Student: Which surface does this minibinder cover? Its target is a DUF2564 family protein from Paenibacillaceae, possibly just one domain of it.

Target sequence: MSEQNKTTQAENAIGALQHAVDQAESHPSDNKIEEAEQAFRHAEIAVRQAKSSDSNEADELDHELHKQSAQLNDSNQ

Starting binder, 83 residues: SPKRSIKIRIFFLLIRLYRLSSSVPGDEEAIRRFDPTAESARRLLDDVDGATDVAALERRLASLERMVDRFEAFVRRARAAAQ

Structure prediction before any mutation:
Amino acid sequence: MSEQNKTTQAENAIGALQHAVDQAESHPSDNKIEEAEQAFRHAEIAVRQAKSSDSNEADELDHELHKQSAQLNDSNQ
Amino acid sequence: SPKRSIKIRIFFLLIRLYRLSSSVPGDEEAIRRFDPTAESARRLLDDVDGATDVAALERRLASLERMVDRFEAFVRRARAAAQ
């Protein structure tokens, strides 16, 4: 499977998790919570697989996020 | 049930984190940057069923929610600076 397929799988799994959580919020029950937990485990696996596919393109933005985070911590707000 | 409400909030928080990290253009590394917060939320989720102190769960969750609010503000500013 290509990396694009793993990213699509992660997006689909997050969507399924969103749906399960919406159902649990609308109809709270132990069964709906269990369904949301199962959807979460699937989403966790899919996201982890998508993240392990490629780390090189992210180094530039990683540097910028660290820079902005340091500015937020240093500035008095 | 307060424990059910806490789990639902944790799931919404995790969804916010995943979508926030994916809203940064072309950057799967942002997912790894937000992962420590997501891992904290996952560990909180695992702790809910066995907890005897629901108020402590609520405090941990509120702290994570505030951190995610700050991440959203940070990403919004970074995206605005890129435009």

Tutor: It covers a mostly helical face, where the target's nonpolar I14, V21, I33, F40 and V47 lie among charged residues such as E25, D30, E37 and K51. The binder's first helix makes most of the contact, helped by its second. All structures and outcomes here are computed rather than measured.

Student: The starting binder is the current lead. In its first helix, F11 touches target V21, A36, E37 and F40, while R19 touches target I14 and hydrogen-bonds to Q18. Does a variant with F11V and R19N bind more poorly?

Tutor: Yes, it is predicted to bind far more poorly, and it has no reliable placement. Valine may be too short for that patch and asparagine too short to reach target Q18, but their effects can't be separated.

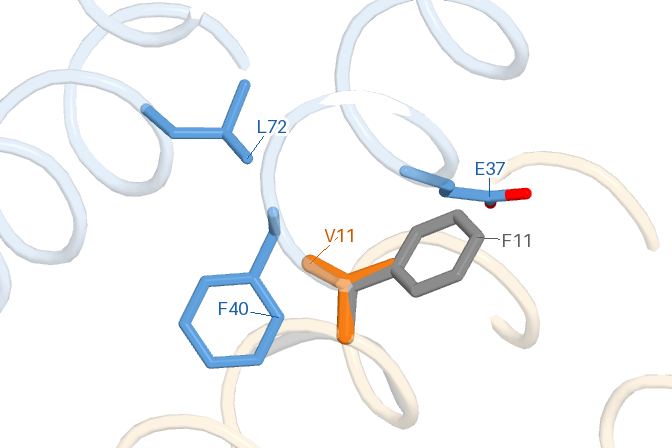
F11V near target E37, F40 and L72, with the old binder laid onto the new pose, the old side chain gray, the new one orange and target residues blue. These views use one predicted model apiece and draw its polar contacts as dashes; the description keeps to bonds found in a majority of the models.

Student: Binder L14 rests on target F40, while E28 in the second helix has no steady partner. Where does a variant with L14D and E28S stand?

Tutor: Far behind the current lead in the predictions, with its position uncertain. A charge against an aromatic ring is a plausible cause, though E28S may contribute.

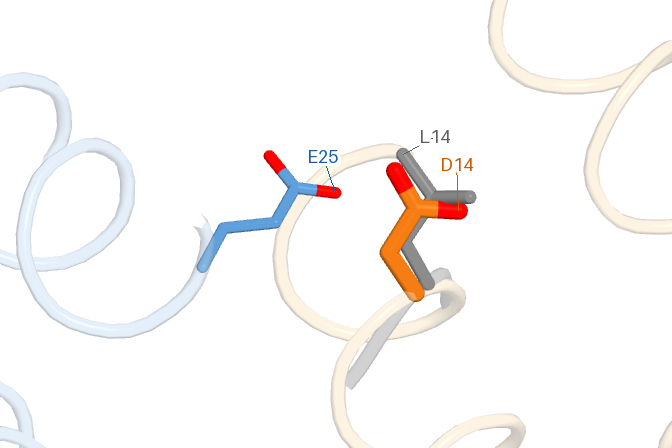
L14D near target E25, with the old binder laid onto the new pose.

Student: Binder Y18 lies against target I14 and V47. Is Y18R likely to reinforce the interaction?

Tutor: No, it is expected to undermine it severely, and no trustworthy arrangement emerges. Those nonpolar residues probably suit a ring better than a flexible, charged chain.

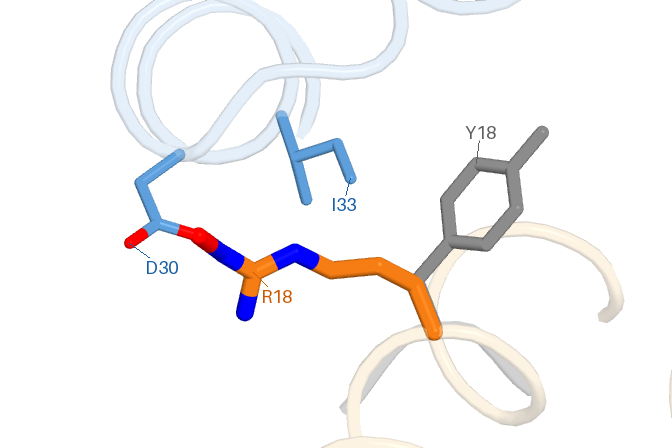
Y18R near target D30 and I33, with the old binder overlaid.

Student: Binder I8 touches target A24, E25 and I33. I31 and F74, in the binder's second and third helices, have no steady target contact. Do I8V, I31R and F74M make a better binder?

Tutor: No, a worse one by prediction, with unreliable contacts. Valine may fill the site less well, or the other edits may disturb the binder's own fold.

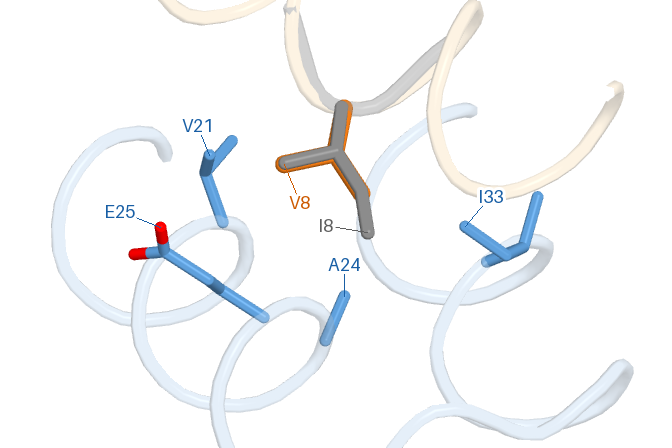
I8V with target V21, A24, E25 and I33.

Student: I8A and F11L change the binder's contacts around target I33 and F40, respectively. Is this variant weaker than the current lead?

Tutor: Yes, its computed binding is far weaker, and where it sits is unclear. Alanine probably gives up useful packing, but this pair can't tell us what either edit does alone.

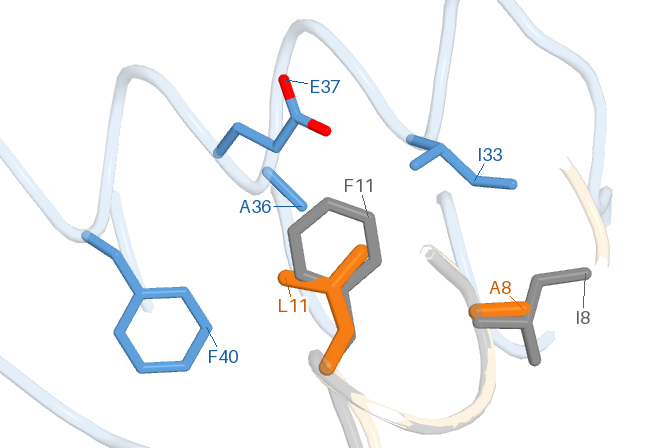
F11L and I8A near target I33, A36, E37 and F40, with the old binder overlaid.

Student: Binder R4 touches target S29 and I33 and forms a salt bridge with D30. Binder I8 shares the I33 contact. Where do R4N and I8F leave things?

Tutor: Far behind in predicted binding, with no dependable geometry. Asparagine can't make the salt bridge, and phenylalanine may crowd its site. Either could be responsible.

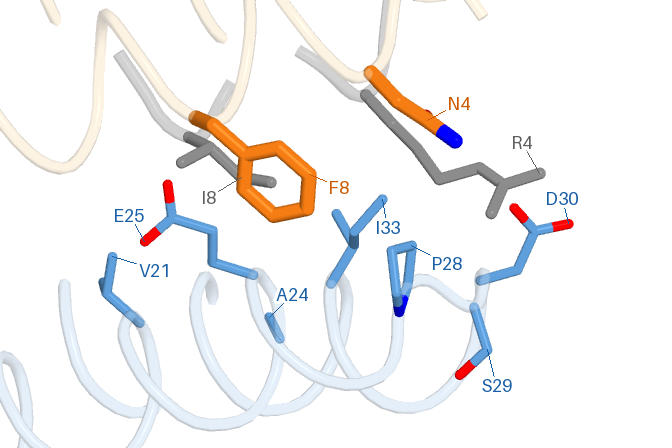
I8F and R4N with target A24, E25, S29, D30 and I33.

Student: Binder K7 touches target I33 and pairs with E37, while binder F12 lies on target V21 and E25. Are K7R and F12S likely to strengthen the interaction?

Tutor: No, they are predicted to weaken it. Both new residues only graze the old partners, the binder shifts, and its I15 loses target V21. Serine may lack reach, and keeping the charge at position 7 doesn't preserve the salt bridge here.

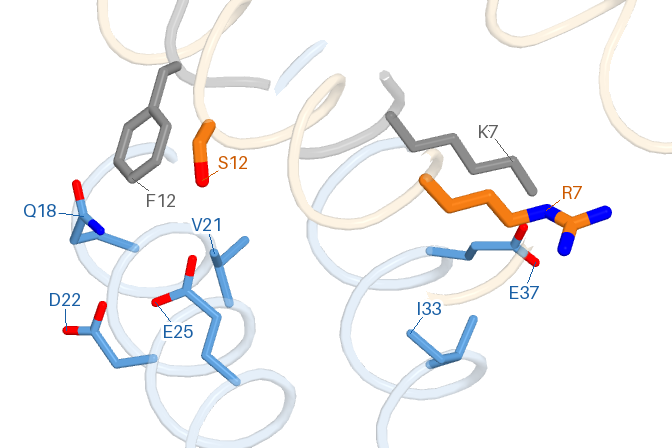
F12S and K7R with target V21, E25, I33 and E37.

Student: R19Q changes the binder's hydrogen-bond partner for target Q18, and D27L changes a loop residue with no steady target contact. Is that a better binder?

Tutor: No, it is modelled as a far worse one and can't be placed with confidence. Arginine's reach may matter, although the loop edit could also hurt.

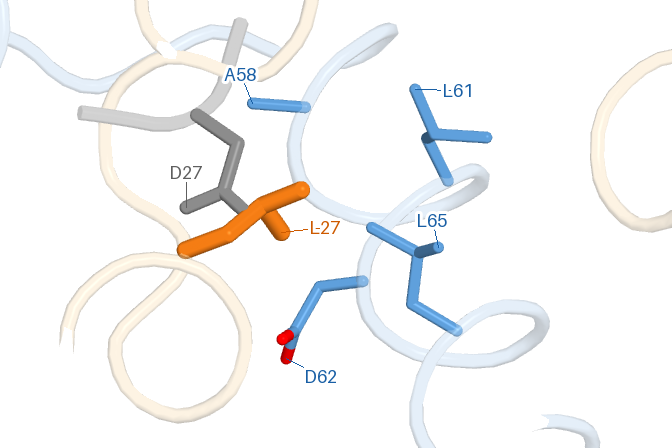
D27L near target A58, L61, D62 and L65, with the old binder overlaid.

Student: Binder I15 sits against target L17, Q18 and V21. Does the I15Q variant bind more poorly?

Tutor: Yes, far more poorly in the prediction, with no clear binding arrangement. A polar amide is probably a bad substitute for isoleucine against this largely nonpolar patch.

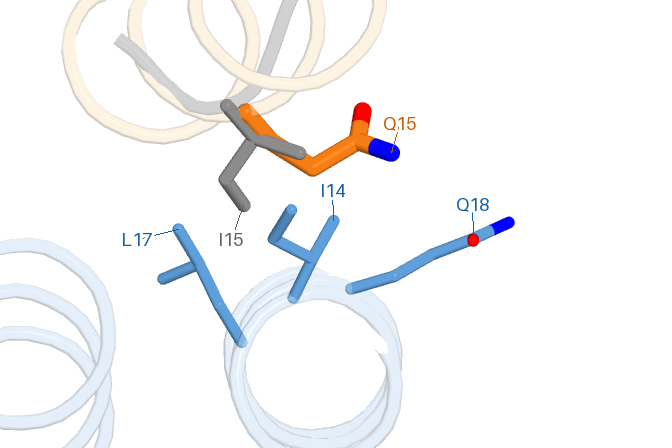
I15Q near target I14, L17 and Q18, with the old binder overlaid.

Student: R4S alone replaces the arginine that pairs with target D30. Where does that variant stand?

Tutor: It is predicted to fall far behind, and its placement is uncertain. This isolates position 4, suggesting that its salt bridge, its packing on target S29 and I33, or both help anchor the helix.

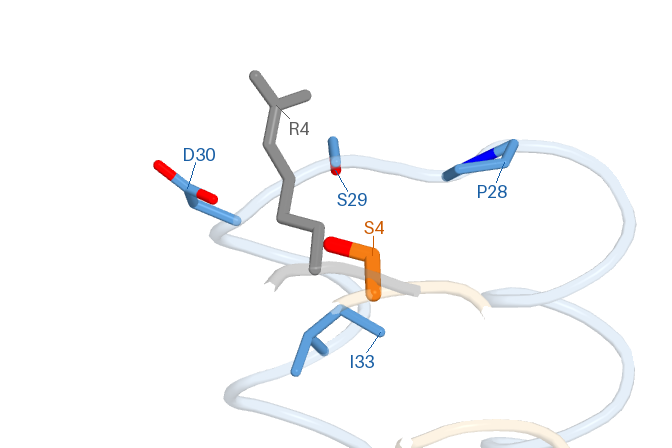
R4S with target P28, S29, D30 and I33.

Student: D35, in the binder's second helix, forms a salt bridge with target K51. Is D35P likely to reinforce binding?

Tutor: Yes, predicted binding improves, and this variant becomes the current lead. The binder shifts, and proline makes no steady target contact. The contacts don't explain the gain, though proline may reshape the helix locally.

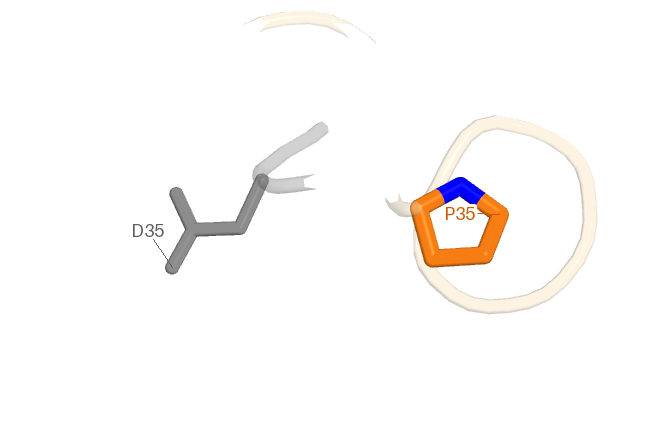
D35P with the old binder overlaid and no target residue close enough to draw.

Student: With D35P kept, binder F11 still touches target V21, A36, E37 and F40, and R19 still meets target I14 and Q18. Do F11L and R19S improve the binder?

Tutor: No, it is computed to be far worse. Leucine keeps those partners except E37, while serine loses the hydrogen bond and only brushes I14. The binder shifts, and its Y18 loses target I14. That casts suspicion on R19S without isolating it.

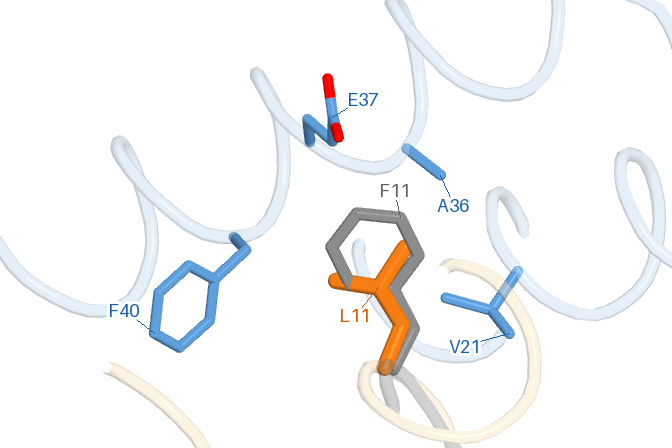
F11L near target V21, A36, E37 and F40, with the old binder overlaid.

Student: In the current lead, Y18 touches target I14, F40 and V47, while S22, a turn further along, has no steady partner. Do Y18F and S22L weaken binding?

Tutor: No, they are predicted to strengthen it, and both are carried forward. In a shifted pose, F18 keeps those partners and adds target L17, A43 and E44, while L22 reaches target A10, E11 and I14. Broader nonpolar packing probably helps, though neither edit can take sole credit.

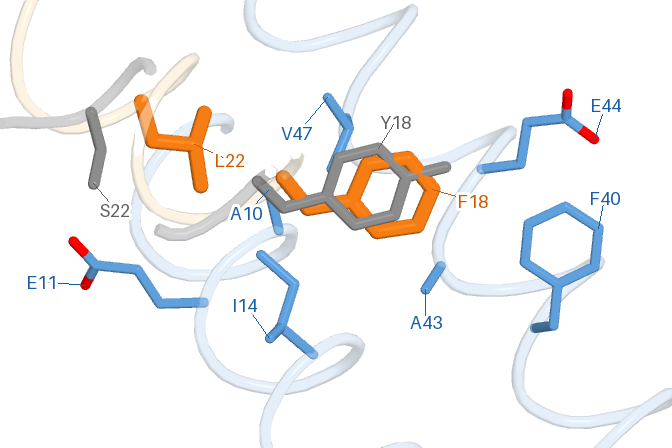
Y18F and S22L with target A10, E11, I14, F40, A43, E44 and V47.

Student: Binder I15 meets target L17, Q18 and V21, binder R19 bonds to Q18, and A78 in the third helix has no steady target contact. Where do I15Q, R19K and A78R place the variant?

Tutor: Behind the current lead, by prediction. The pose moves, Q15 loses target V21, and K19 touches target I14 but lacks the hydrogen bond. R78 gains no steady partner. Either lost contact could explain the decline.

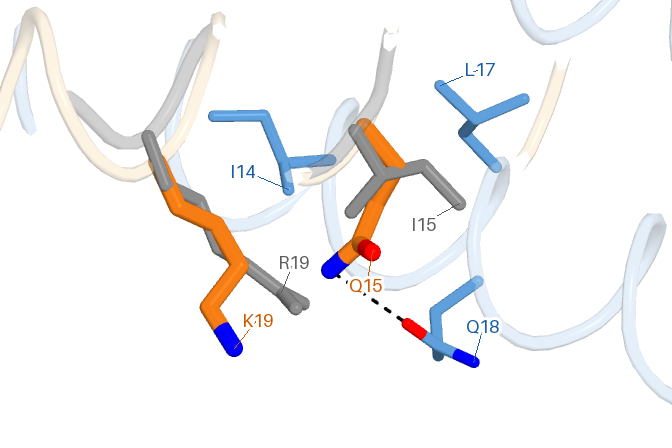
I15Q and R19K near target I14, L17 and Q18, with the old binder overlaid.

Student: Is F11L alone likely to reinforce the interaction? It replaces the ring lying against target V21, A36, E37 and F40.

Tutor: Yes, stronger binding is expected, and F11L joins the current lead. Leucine keeps V21, A36 and F40 but drops E37, and binder R4 loses a contact with target P28. Leucine may fit the nonpolar patch more comfortably, though the contacts don't establish that. Its earlier pairings may have suffered from the accompanying edits or the different background.

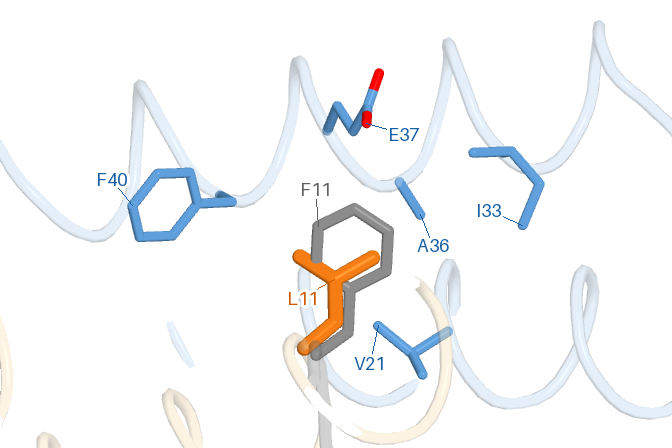
F11L with target V21, I33, A36, E37 and F40.

Student: I15N replaces the isoleucine on target L17, Q18 and V21, and G26Y changes a loop residue with no steady partner. Do they make a better binder?

Tutor: No, a worse one in the predictions. N15 loses target V21, and Y26 finds no lasting contact. Binder L11 now touches target E37 and binder R32 touches target L65, apparently without compensating. A polar residue at position 15 is again the likely problem.

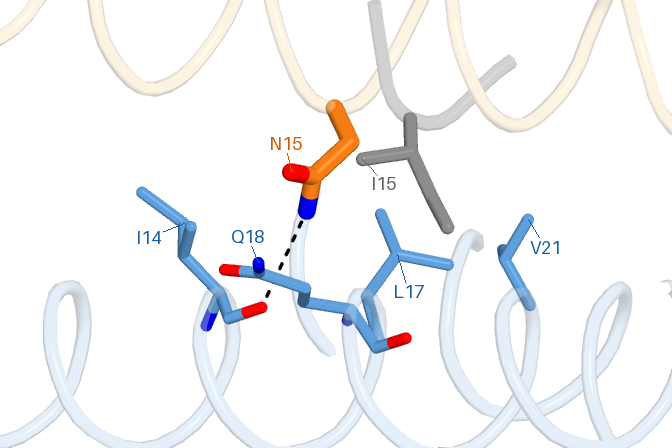
I15N with target I14, L17, Q18 and V21.

Student: Binder F12 lies on target V21 and E25, binder S21 makes a backbone hydrogen bond to target K51, and binder I31 has no steady partner. Does a variant with F12R, S21M and I31N bind more poorly?

Tutor: No, it is predicted to bind more strongly and becomes the current lead. R12 keeps V21 and forms salt bridges with target D22 and E25. M21 retains the backbone bond, N31 grazes K51, and binder F18 loses target L17. The new charge pairing is a plausible reason, but no variant isolates it.

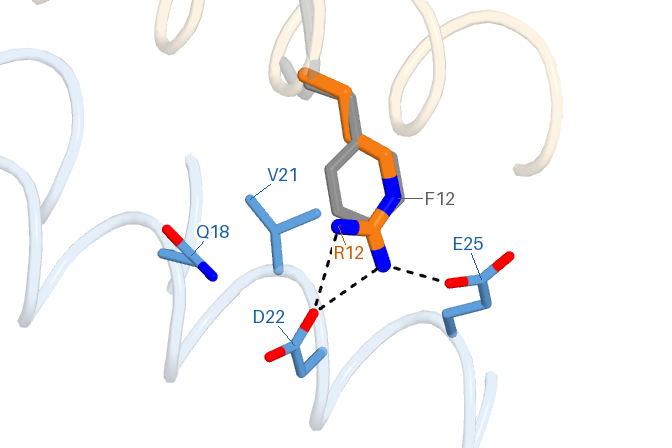
F12R with target Q18, V21, D22 and E25.

Student: R42, in the binder's second helix, rests on target F40. Where does R42A stand?

Tutor: About level in computed binding, so the current lead stays. Alanine still touches F40, and binder D46 gains a salt bridge with target R41. The long side chain may be dispensable, or the new pairing may offset its loss.

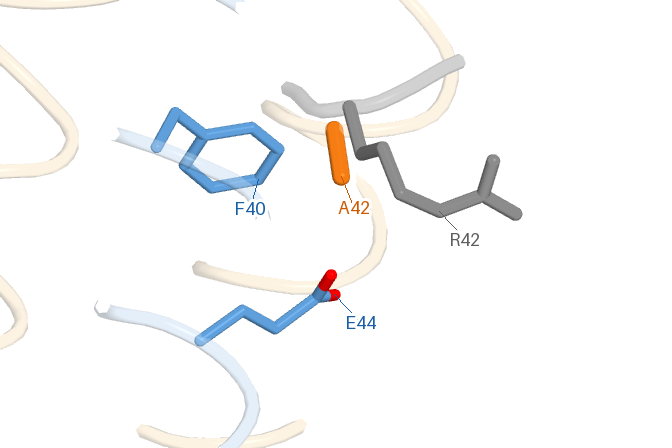
R42A with target F40 and E44.

Student: Which design is best overall?

Tutor: The one carrying F11L, F12R, Y18F, S21M, S22L, I31N and D35P. It is predicted to bind far better than the start, and its modelled interface is confident.

Final sequence: SPKRSIKIRILRLLIRLFRLMLSVPGDEEANRRFPPTAESARRLLDDVDGATDVAALERRLASLERMVDRFEAFVRRARAAAQ

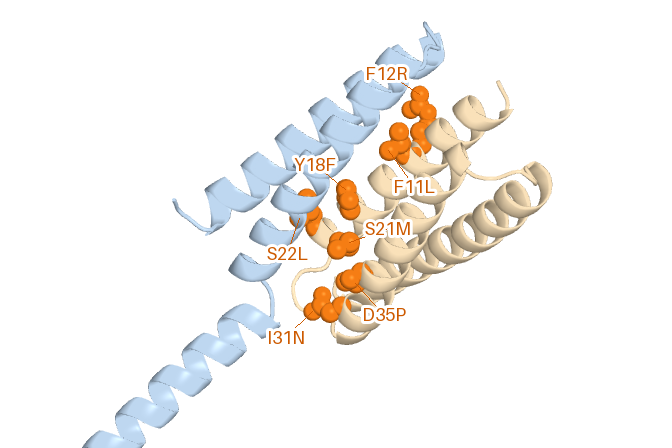
The final complex, with the target pale blue, the binder pale orange and side chains that differ from the start as orange spheres.

Student: So what does this target want from a binder?

Tutor: The predictions favor a first helix with a well-fitted nonpolar face. That means isoleucine at binder position 8 against target A24 and I33, leucine at 11 against V21, A36 and F40, leucine at 14 against F40, and isoleucine at 15 against L17 and Q18. Phenylalanine at 18 and leucine at 22, favored as a pair, extend that face over target V47, I14 and A10.

Around it, they favor long, positively charged side chains: binder R4 for target D30, K7 for target E37, R12 for target D22 and E25, and R19 for a hydrogen bond to target Q18. Of these, only R4 is tested alone. In the second helix, proline is preferred to aspartate at 35, and position 42 tolerates alanine.

The predictions argue most directly against shortening R4, making position 15 polar or putting arginine at 18. Combined edits also caution against resizing I8, putting a charge at 14 or replacing R19.